The target was an anti-sigma factor antagonist from a bacterium of Eubacteriales Family XIII, and the sequence used may be a single domain of it. Proteins of this class bind anti-sigma factors and so help to control transcription. The binder was a nanobody, numbered sequentially along the chain shown. Every structure and every outcome below was computed by a structure prediction model; nothing was measured in an assay.

Target sequence: MSLKIQSKFNEELEKWDFVAAGEVDISTAPQLRELLNGAYQEKKADILIHMDDLTYIDSTGLGVIIGAFGRMQENKNKITLINPKENIKKLLSITSLDRILCSEI

Starting binder sequence: QVQLQESGGGLVQPGGSLRLSCAASGDGSSDYLMGWYRQAPGHQRELVAVKAEDGIAIYTESVKGRFTISRDNARKMVYLQMNSLKPEDTAVYYCNALPGPGKGSPGLGPAYWGQGTQVTVSS

Predicted structure:
Amino acid sequence: MSLKIQSKFNEELEKWDFVAAGEVDISTAPQLRELLNGAYQEKKADILIHMDDLTYIDSTGLGVIIGAFGRMQENKNKITLINPKENIKKLLSITSLDRILCSEI
Amino acid sequence: QVQLQESGGGLVQPGGSLRLSCAASGDGSSDYLMGWYRQAPGHQRELVAVKAEDGIAIYTESVKGRFTISRDNARKMVYLQMNSLKPEDTAVYYCNALPGPGKGSPGLGPAYWGQGTQVTVSS
């Protein structure tokens, strides 16, 4: 069991809540891509990705998130990563992506 | 393991242009998330541009509209076209590759960095 994703539109915040658990790698990244794109096509809104139970993400997974973020900027929407584990925080820090994806922008 | 080599830096007047190149070699180098970073004296290394899937690129605000990142996977090259250069663009520019799938310990592999190429914008 490599990746589980749950998604729900949060009517109070008017944002998508995604909960990702497990691992994002080359074999599971397409699932994440399809769900992010599908949610945004359904409703143009900010996306929150809760990562409390995500244990691994690599450059393939980051590329999916960055691609979705770039497509969303057209409507001034953003993706925010919530509670990444320490290993993922380090990856985001090394790439400086935490300044884009872990703050309210 | 990926090896990165930057080139194309130099001295240029304000308003000038330079094209930086990064040659990538090694196993699976076309699958890596590639980007350009820079470090000015006395500052931390900062992101300049990163190339996402589907041709989408993200830039730091200070270079938007002036810099363009591009990638040639067939030649294993990443480029940074820098136009309308300003003195504040003076820095050592680094190419970076984040590790691809299938390496070592879960969650973390080493990021790969080139040696850097100096860009100096001065009259």

The site was largely helical. Its centre was a run of target residues that included Ser59, Leu62, Ile66, Phe69 and Gly70, mostly nonpolar and closed at one end by the charged Arg71. Beside it lay a second patch, with Asn87, Leu91 and Thr95. In the starting model, CDR1 and CDR2 of the binder covered the first patch, and CDR3 reached the second. This starting binder was the first incumbent.

## Design 1: positions 33, 53, 56 and 108

The changes were L33A, E53L, I56R and L108V. In the incumbent, Leu33 (CDR1) lay against target Ser59, Leu62 and Ile66. Glu53 (CDR2) formed a salt bridge with target Arg33, Ile56 (CDR2) covered Gly67, Gly70 and Arg71, and Leu108 (CDR3) met Asn87.

Grafting the four changes onto the incumbent greatly loosened its predicted grip on the target, and the incumbent was kept. The model placed none of the new side chains reliably. Arg56 would have brought positive charge towards target Arg71, a possible cause, but the changes cannot be separated.

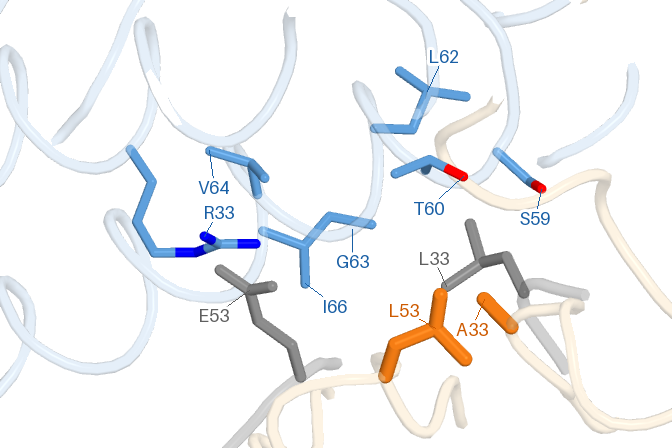
The L33A and E53L changes laid onto the earlier pose, with the old side chains gray, the new ones orange and target residues, including Arg33, Leu62 and Ile66, blue. Here and below, any dashes link polar atoms that lie close in one sampled model; some don't hold up in repeat predictions, and the text doesn't count them.

## Design 2: positions 33, 56, 98 and 106

This design combined L33Y, I56R, L98S and P106V. Leu33 and Ile56 had the contacts already described. Leu98 (CDR3) sat against target Leu91 and Thr95, while Pro106 (CDR3) only grazed Tyr56 and Asn87.

If these changes were made, binding would probably be severely compromised; the incumbent stayed. No dependable contacts could be read for the new residues. Serine is smaller and more polar than leucine, so Ser98 may have suited the nonpolar Leu91 poorly, though any of the four could have contributed.

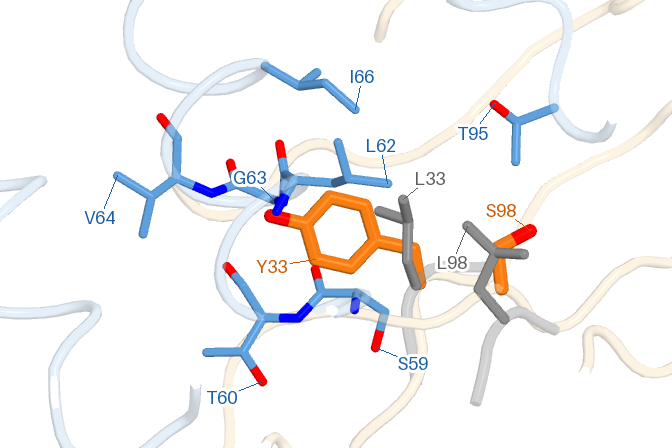
The L33Y and L98S changes laid onto the earlier pose, near target Leu62, Ile66 and Thr95.

## Design 3: positions 32, 52 and 56

The changes were Y32D, A52P and I56Y. Tyr32 (CDR1) had only a marginal contact with target Ser59, Ala52 (CDR2) lay on Ile66, and Ile56 covered Gly67, Gly70 and Arg71.

Where the three changes were made, the binder's predicted affinity was preserved, and the incumbent was not replaced. Pro52 touched target Gly63 as well as Ile66. Tyr56 kept Gly70 and Arg71 but not Gly67, and Leu98 lost Thr95. These small gains and losses may simply have offset one another.

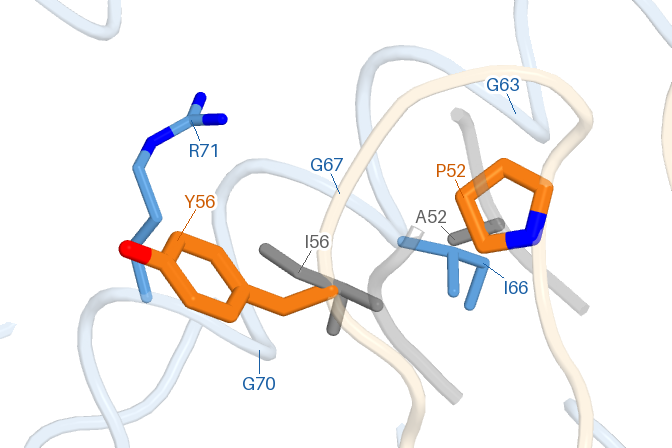
The I56Y and A52P changes beside target Gly63, Ile66, Gly70 and Arg71.

## Design 4: positions 32, 33, 98 and 100

Here Y32F, L33I, L98Y and G100V were combined. Leu33 and Leu98 supplied nonpolar contacts to the two target patches, whereas Tyr32 and Gly100 (CDR3) each made only slight contact with Ser59.

The combination was a predicted loss for binding, and the incumbent remained. The new residues had no trustworthy placement. Tyrosine is bulkier than leucine and may have fitted poorly at position 98, but the design does not isolate it.

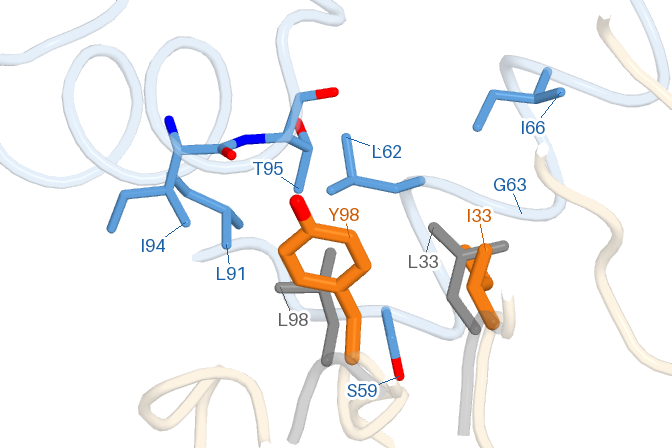
The L98Y and L33I changes laid onto the earlier pose, near target Leu62, Ile66, Leu91 and Thr95.

## Design 5: positions 53, 107 and 111

The changes were E53A, G107A and A111V. Glu53 held its salt bridge with target Arg33 and also touched Gly63 and Val64. Gly107 and Ala111 (both CDR3) made only passing contacts, the first with Tyr56 and Asn87, the second with Ile94.

Applied to the incumbent, the set was predicted to be binding-neutral, and the incumbent was retained. Ala53 made no steady contact, while Ala107 settled on Tyr56 and Val111 on Ile94. The lost salt bridge may therefore have mattered little, or the new nonpolar contacts may have compensated.

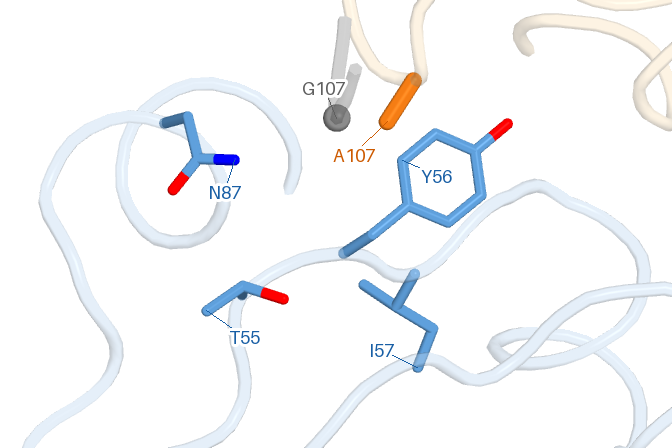
The G107A change beside target Tyr56 and Asn87.

## Design 6: positions 53, 54 and 98

This design carried E53W, D54E and L98Q. Glu53 and Asp54 (CDR2) formed salt bridges with target Arg33 and Arg71 respectively, and Leu98 lay against Leu91 and Thr95.

Grafting these changes onto the incumbent loosened its predicted grip by a wide margin, so the incumbent stood. The new contacts could not be resolved. Glutamine's polar side chain may have been ill suited to the surface around Leu91, although the other two changes may share the blame.

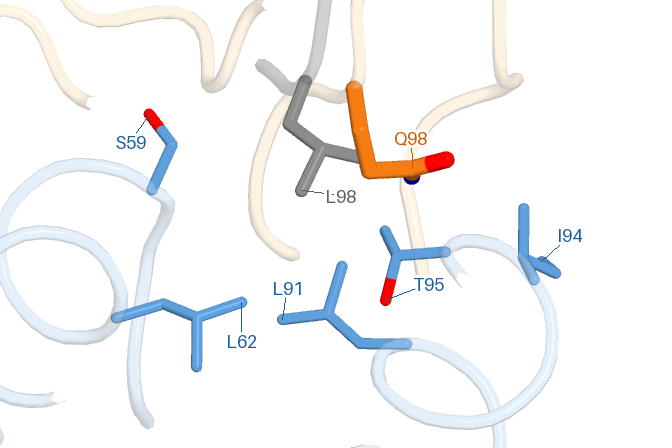
The L98Q change near target Leu62, Leu91 and Thr95.

## Design 7: position 58

The single change was I58L. Ile58 (CDR2) rested on target Ile66 and Phe69.

If I58L were made, binding would probably be untouched, and the incumbent was kept. Leu58 held both contacts and added Gln73; the binder's Tyr59 (through its backbone) and Lys64 also reached Gln73. Leucine and isoleucine are alike in size and polarity, which may explain the small effect.

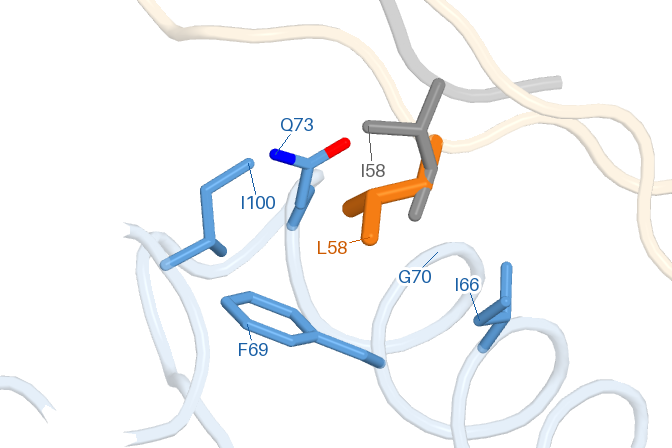
The I58L change beside target Ile66, Phe69 and Gln73.

## Design 8: positions 31, 33, 106 and 108

The changes were D31N, L33R, P106K and L108F. Leu33 sat on target Ser59, Leu62 and Ile66, and Leu108 on Asn87. Asp31 (CDR1) and Pro106 made only slight contacts.

Where these changes were made, predicted affinity slipped clearly, and the incumbent held its place. The altered residues were not confidently positioned. Arg33 would have set a charge against the nonpolar Leu62 and Ile66, a plausible but unisolated cause.

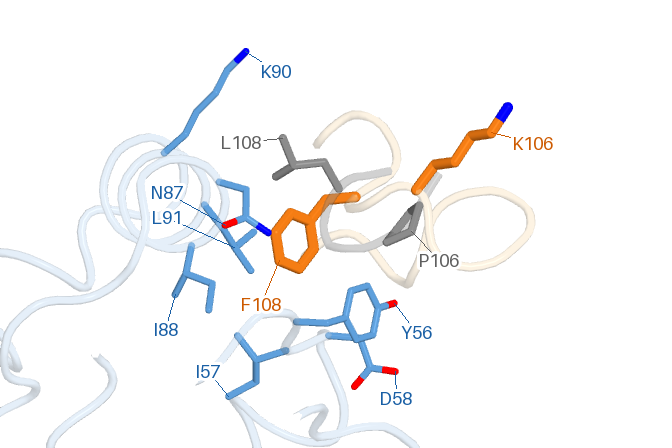
The L108F and P106K changes near target Tyr56, Asn87 and Leu91.

## Design 9: positions 33, 100 and 108

L33E, G100D and L108Q were made together. Leu33 and Leu108 had the contacts just given, and Gly100 lay at the margin of target Ser59.

The set was a large predicted loss for binding; the incumbent was unchanged. Again the new side chains lacked a reliable position. Glu33, like Arg33 before it, would have put charge against a nonpolar patch, which may have been part of the problem.

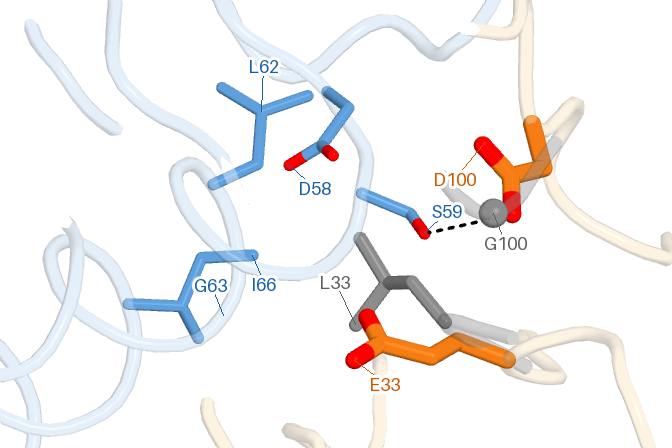
The L33E and G100D changes near target Ser59, Leu62 and Ile66.

## Design 10: positions 33, 101 and 108

The changes were L33I, P101F and L108G. Leu33 and Leu108 again met the first and second patches, while Pro101 (CDR3) skirted target Tyr56, Asp58 and Thr60.

Applied to the incumbent, the three changes were predicted to disfavor binding, and the incumbent stayed. No new contact could be assigned with confidence. Glycine has no side chain with which to replace leucine's contact at Asn87, a possible factor among three.

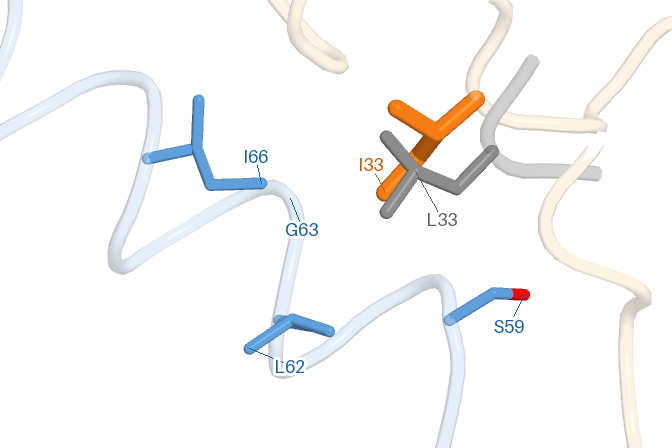
The L33I change beside target Ser59, Leu62 and Ile66.

## Design 11: positions 57, 58 and 109

A57P, I58L and G109S were combined. Ile58 covered target Ile66 and Phe69; Ala57 (CDR2) and Gly109 (CDR3) had no steady contact.

Grafting the three changes onto the incumbent greatly improved its predicted grip on the target, and this design became the new incumbent. Leu58 now reached Gln73 and Ile100, and the backbone of Gly100 formed a hydrogen bond to Ser59. Pro57 only skimmed Gly70 and Gln73, and Ser109 touched nothing steadily. I58L alone had been neutral, so the gain probably needed A57P, G109S or the combination. The contacts do not show which.

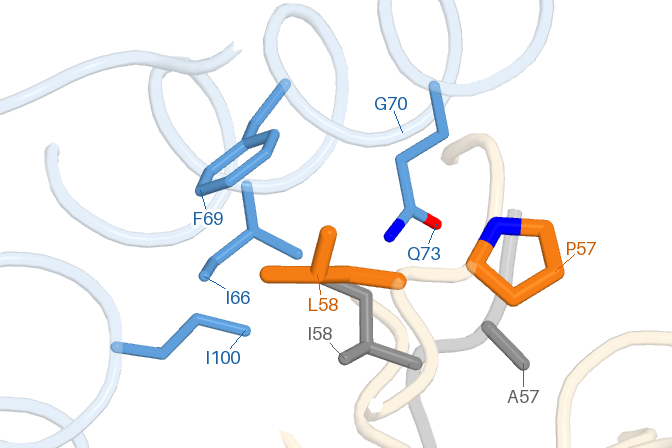
The I58L and A57P changes beside target Ile66, Phe69, Gln73 and Ile100.

## Design 12: positions 30, 52, 56 and 102

The changes were S30R, A52P, I56G and G102A. In the new incumbent, Ala52 touched target Gly63 and Ile56 covered Gly70 and Arg71. Ser30 (CDR1) and Gly102 (CDR3) were without steady contacts.

If these changes were made, binding would probably be compromised, and the incumbent was kept. Pro52 met Gly63 and Ile66, but Gly56 retained only a backbone hydrogen bond with Gly67. Contacts from the binder's Gln44 to Arg99 and Leu47 to Ile100 also disappeared. Losing the side chain at position 56 may have contributed.

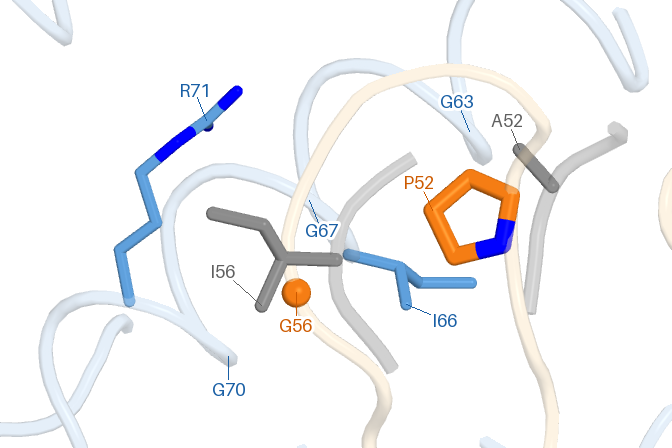
The I56G and A52P changes near target Gly63, Gly67, Gly70 and Arg71.

## Design 13: position 98

L98R was made alone. Leu98 lay against target Ser59 and Leu91.

Where L98R was made, the binder's predicted affinity fell sharply, and the incumbent remained. Arg98 had no dependable placement. With only one change present, the loss belongs to it: a long, charged side chain probably could not replace leucine beside Leu91.

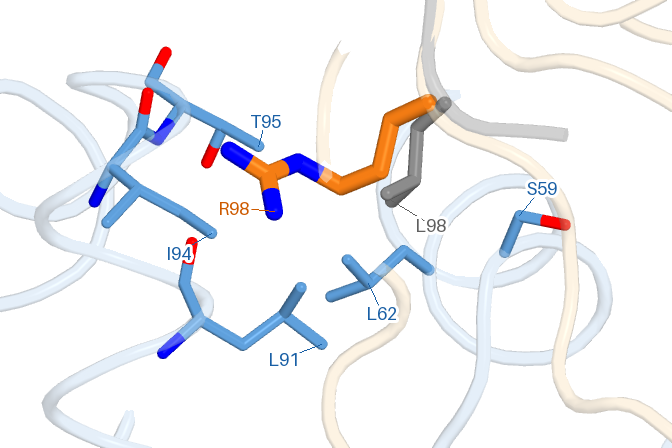
The L98R change laid onto the earlier pose, near target Ser59, Leu91 and Thr95.

## Design 14: position 56

The only change was I56Y. Ile56 covered target Gly70 and Arg71.

I56Y was a predicted gain for binding, and the design was carried forward as the incumbent. Tyr56 touched Gly67 as well as Gly70 and Arg71, although Leu108 lost its contact with Leu91. The larger aromatic side chain probably covered more of this glycine-rich surface.

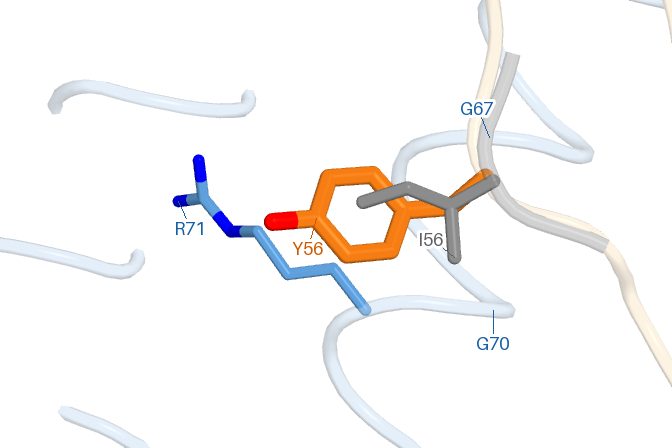
The I56Y change beside target Gly67, Gly70 and Arg71.

## Design 15: positions 30, 32, 33 and 106

This design joined S30R, Y32D, L33I and P106R. Leu33 sat on target Leu62 and Ile66, and Pro106 on Tyr56; Ser30 and Tyr32 had no steady contacts.

Applied to the incumbent, the set was predicted to favor binding, and it became the new incumbent. Arg106 formed salt bridges with Glu23 and Asp25 and touched Met1 and Tyr56. Ile33 met Ser59, Leu62, Gly63 and Ile66. Asp32 made slight contact with Ser59, and Arg30 none that was steady. The attraction between Arg106 and the two acidic residues is a likely contributor, though not an isolated one.

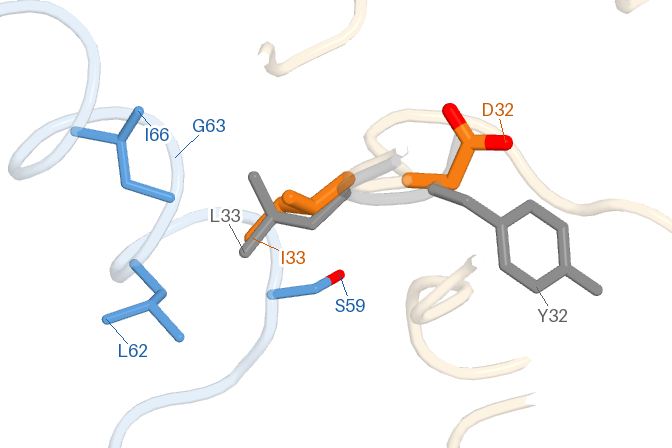
The L33I and Y32D changes beside target Ser59, Leu62, Gly63 and Ile66.

## Design 16: positions 56, 98, 101 and 111

The changes were Y56W, L98I, P101Q and A111Y. Tyr56 covered target Gly67, Gly70 and Arg71, Leu98 met Ser59 and Leu91, and Pro101 lay on Asp58. Ala111 was only near Ile94.

Grafting the four onto the incumbent loosened its predicted grip, and the incumbent was retained. Trp56 kept all of tyrosine's contacts, and Tyr111 gained Ile94. Ile98, however, exchanged Ser59 and Leu91 for Thr95, Gln101 had only weak contacts, and the Gly100 backbone hydrogen bond was lost. The loss may lie in CDR3, but no single change can be blamed.

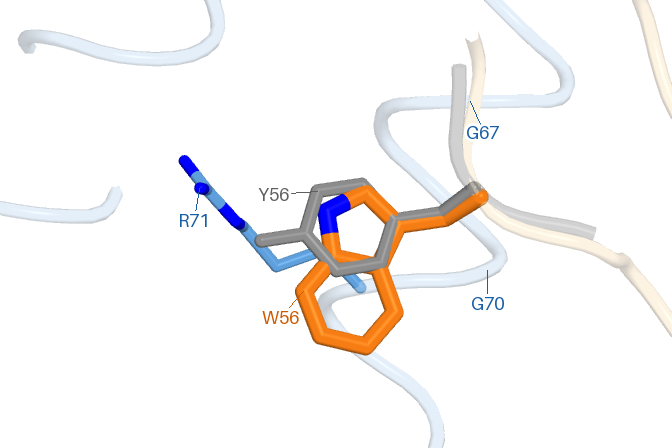
The Y56W change beside target Gly67, Gly70 and Arg71.

## Design 17: position 99

P99V was tested alone. The backbone of Pro99 (CDR3) formed a hydrogen bond to target Ser59.

If P99V were made, binding would probably be untouched, and the incumbent was not replaced. Val99 barely met Ser59, and Leu108 lost Leu91, but the side chain of Ser109 now hydrogen-bonded to the backbone of Ser59. That new bond may have offset the loss.

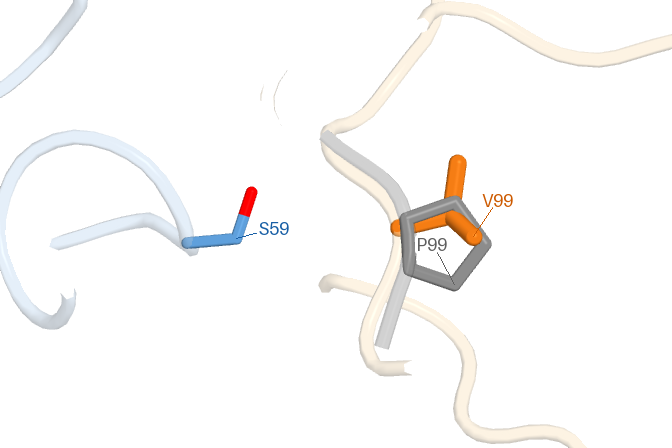
The P99V change beside target Ser59.

## The final design and what the target wants

The best design overall was the one that joined S30R, Y32D, L33I and P106R to the earlier I56Y, A57P, I58L and G109S. It was predicted to be far better than the starting binder, with a confidently modelled interface.

Final binder sequence: QVQLQESGGGLVQPGGSLRLSCAASGDGSRDDIMGWYRQAPGHQRELVAVKAEDGYPLYTESVKGRFTISRDNARKMVYLQMNSLKPEDTAVYYCNALPGPGKGSRGLSPAYWGQGTQVTVSS

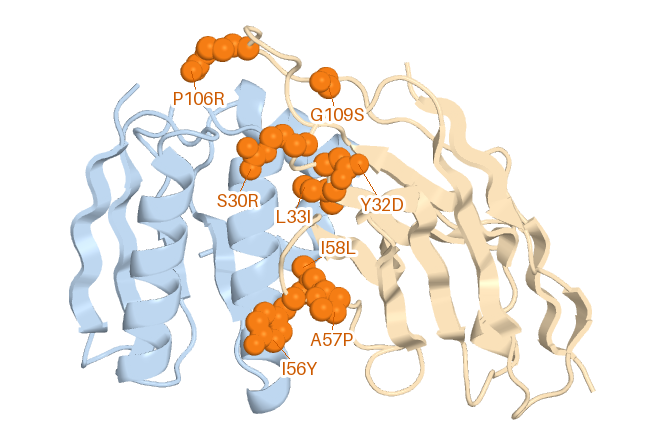
The whole final complex, with the target pale blue, the binder pale orange and the side chains that differ from the start shown as orange spheres.

The predictions favor a nonpolar binder surface over the target's central helix. At position 98 they favor leucine: arginine alone was sharply worse, and every other replacement there belonged to a losing combination. Position 33 appears to want a branched nonpolar side chain. Isoleucine featured in two losing sets before the winning one, so its benefit depends on context or on its partners. Alanine, tyrosine and charged residues there appeared only in losing sets.

At position 56, tyrosine is the best supported choice, over Gly67, Gly70 and Arg71; arginine and glycine are better avoided, though neither was tested alone. Leucine at 58 is acceptable, and worked well alongside A57P and G109S. Arginine at 106 suits the acidic pair Glu23 and Asp25, with the caution that it arrived with three other changes. Leucine at 108 is the safer choice, since all its replacements fell in losing groups.

Some positions look more forgiving. Glu53 could become alanine in a neutral combination, and Pro99 could become valine, so neither original side chain seems essential in the model. Above all, the predictions advise against placing charge on the nonpolar patches and in favor of reserving it for target residues of opposite charge.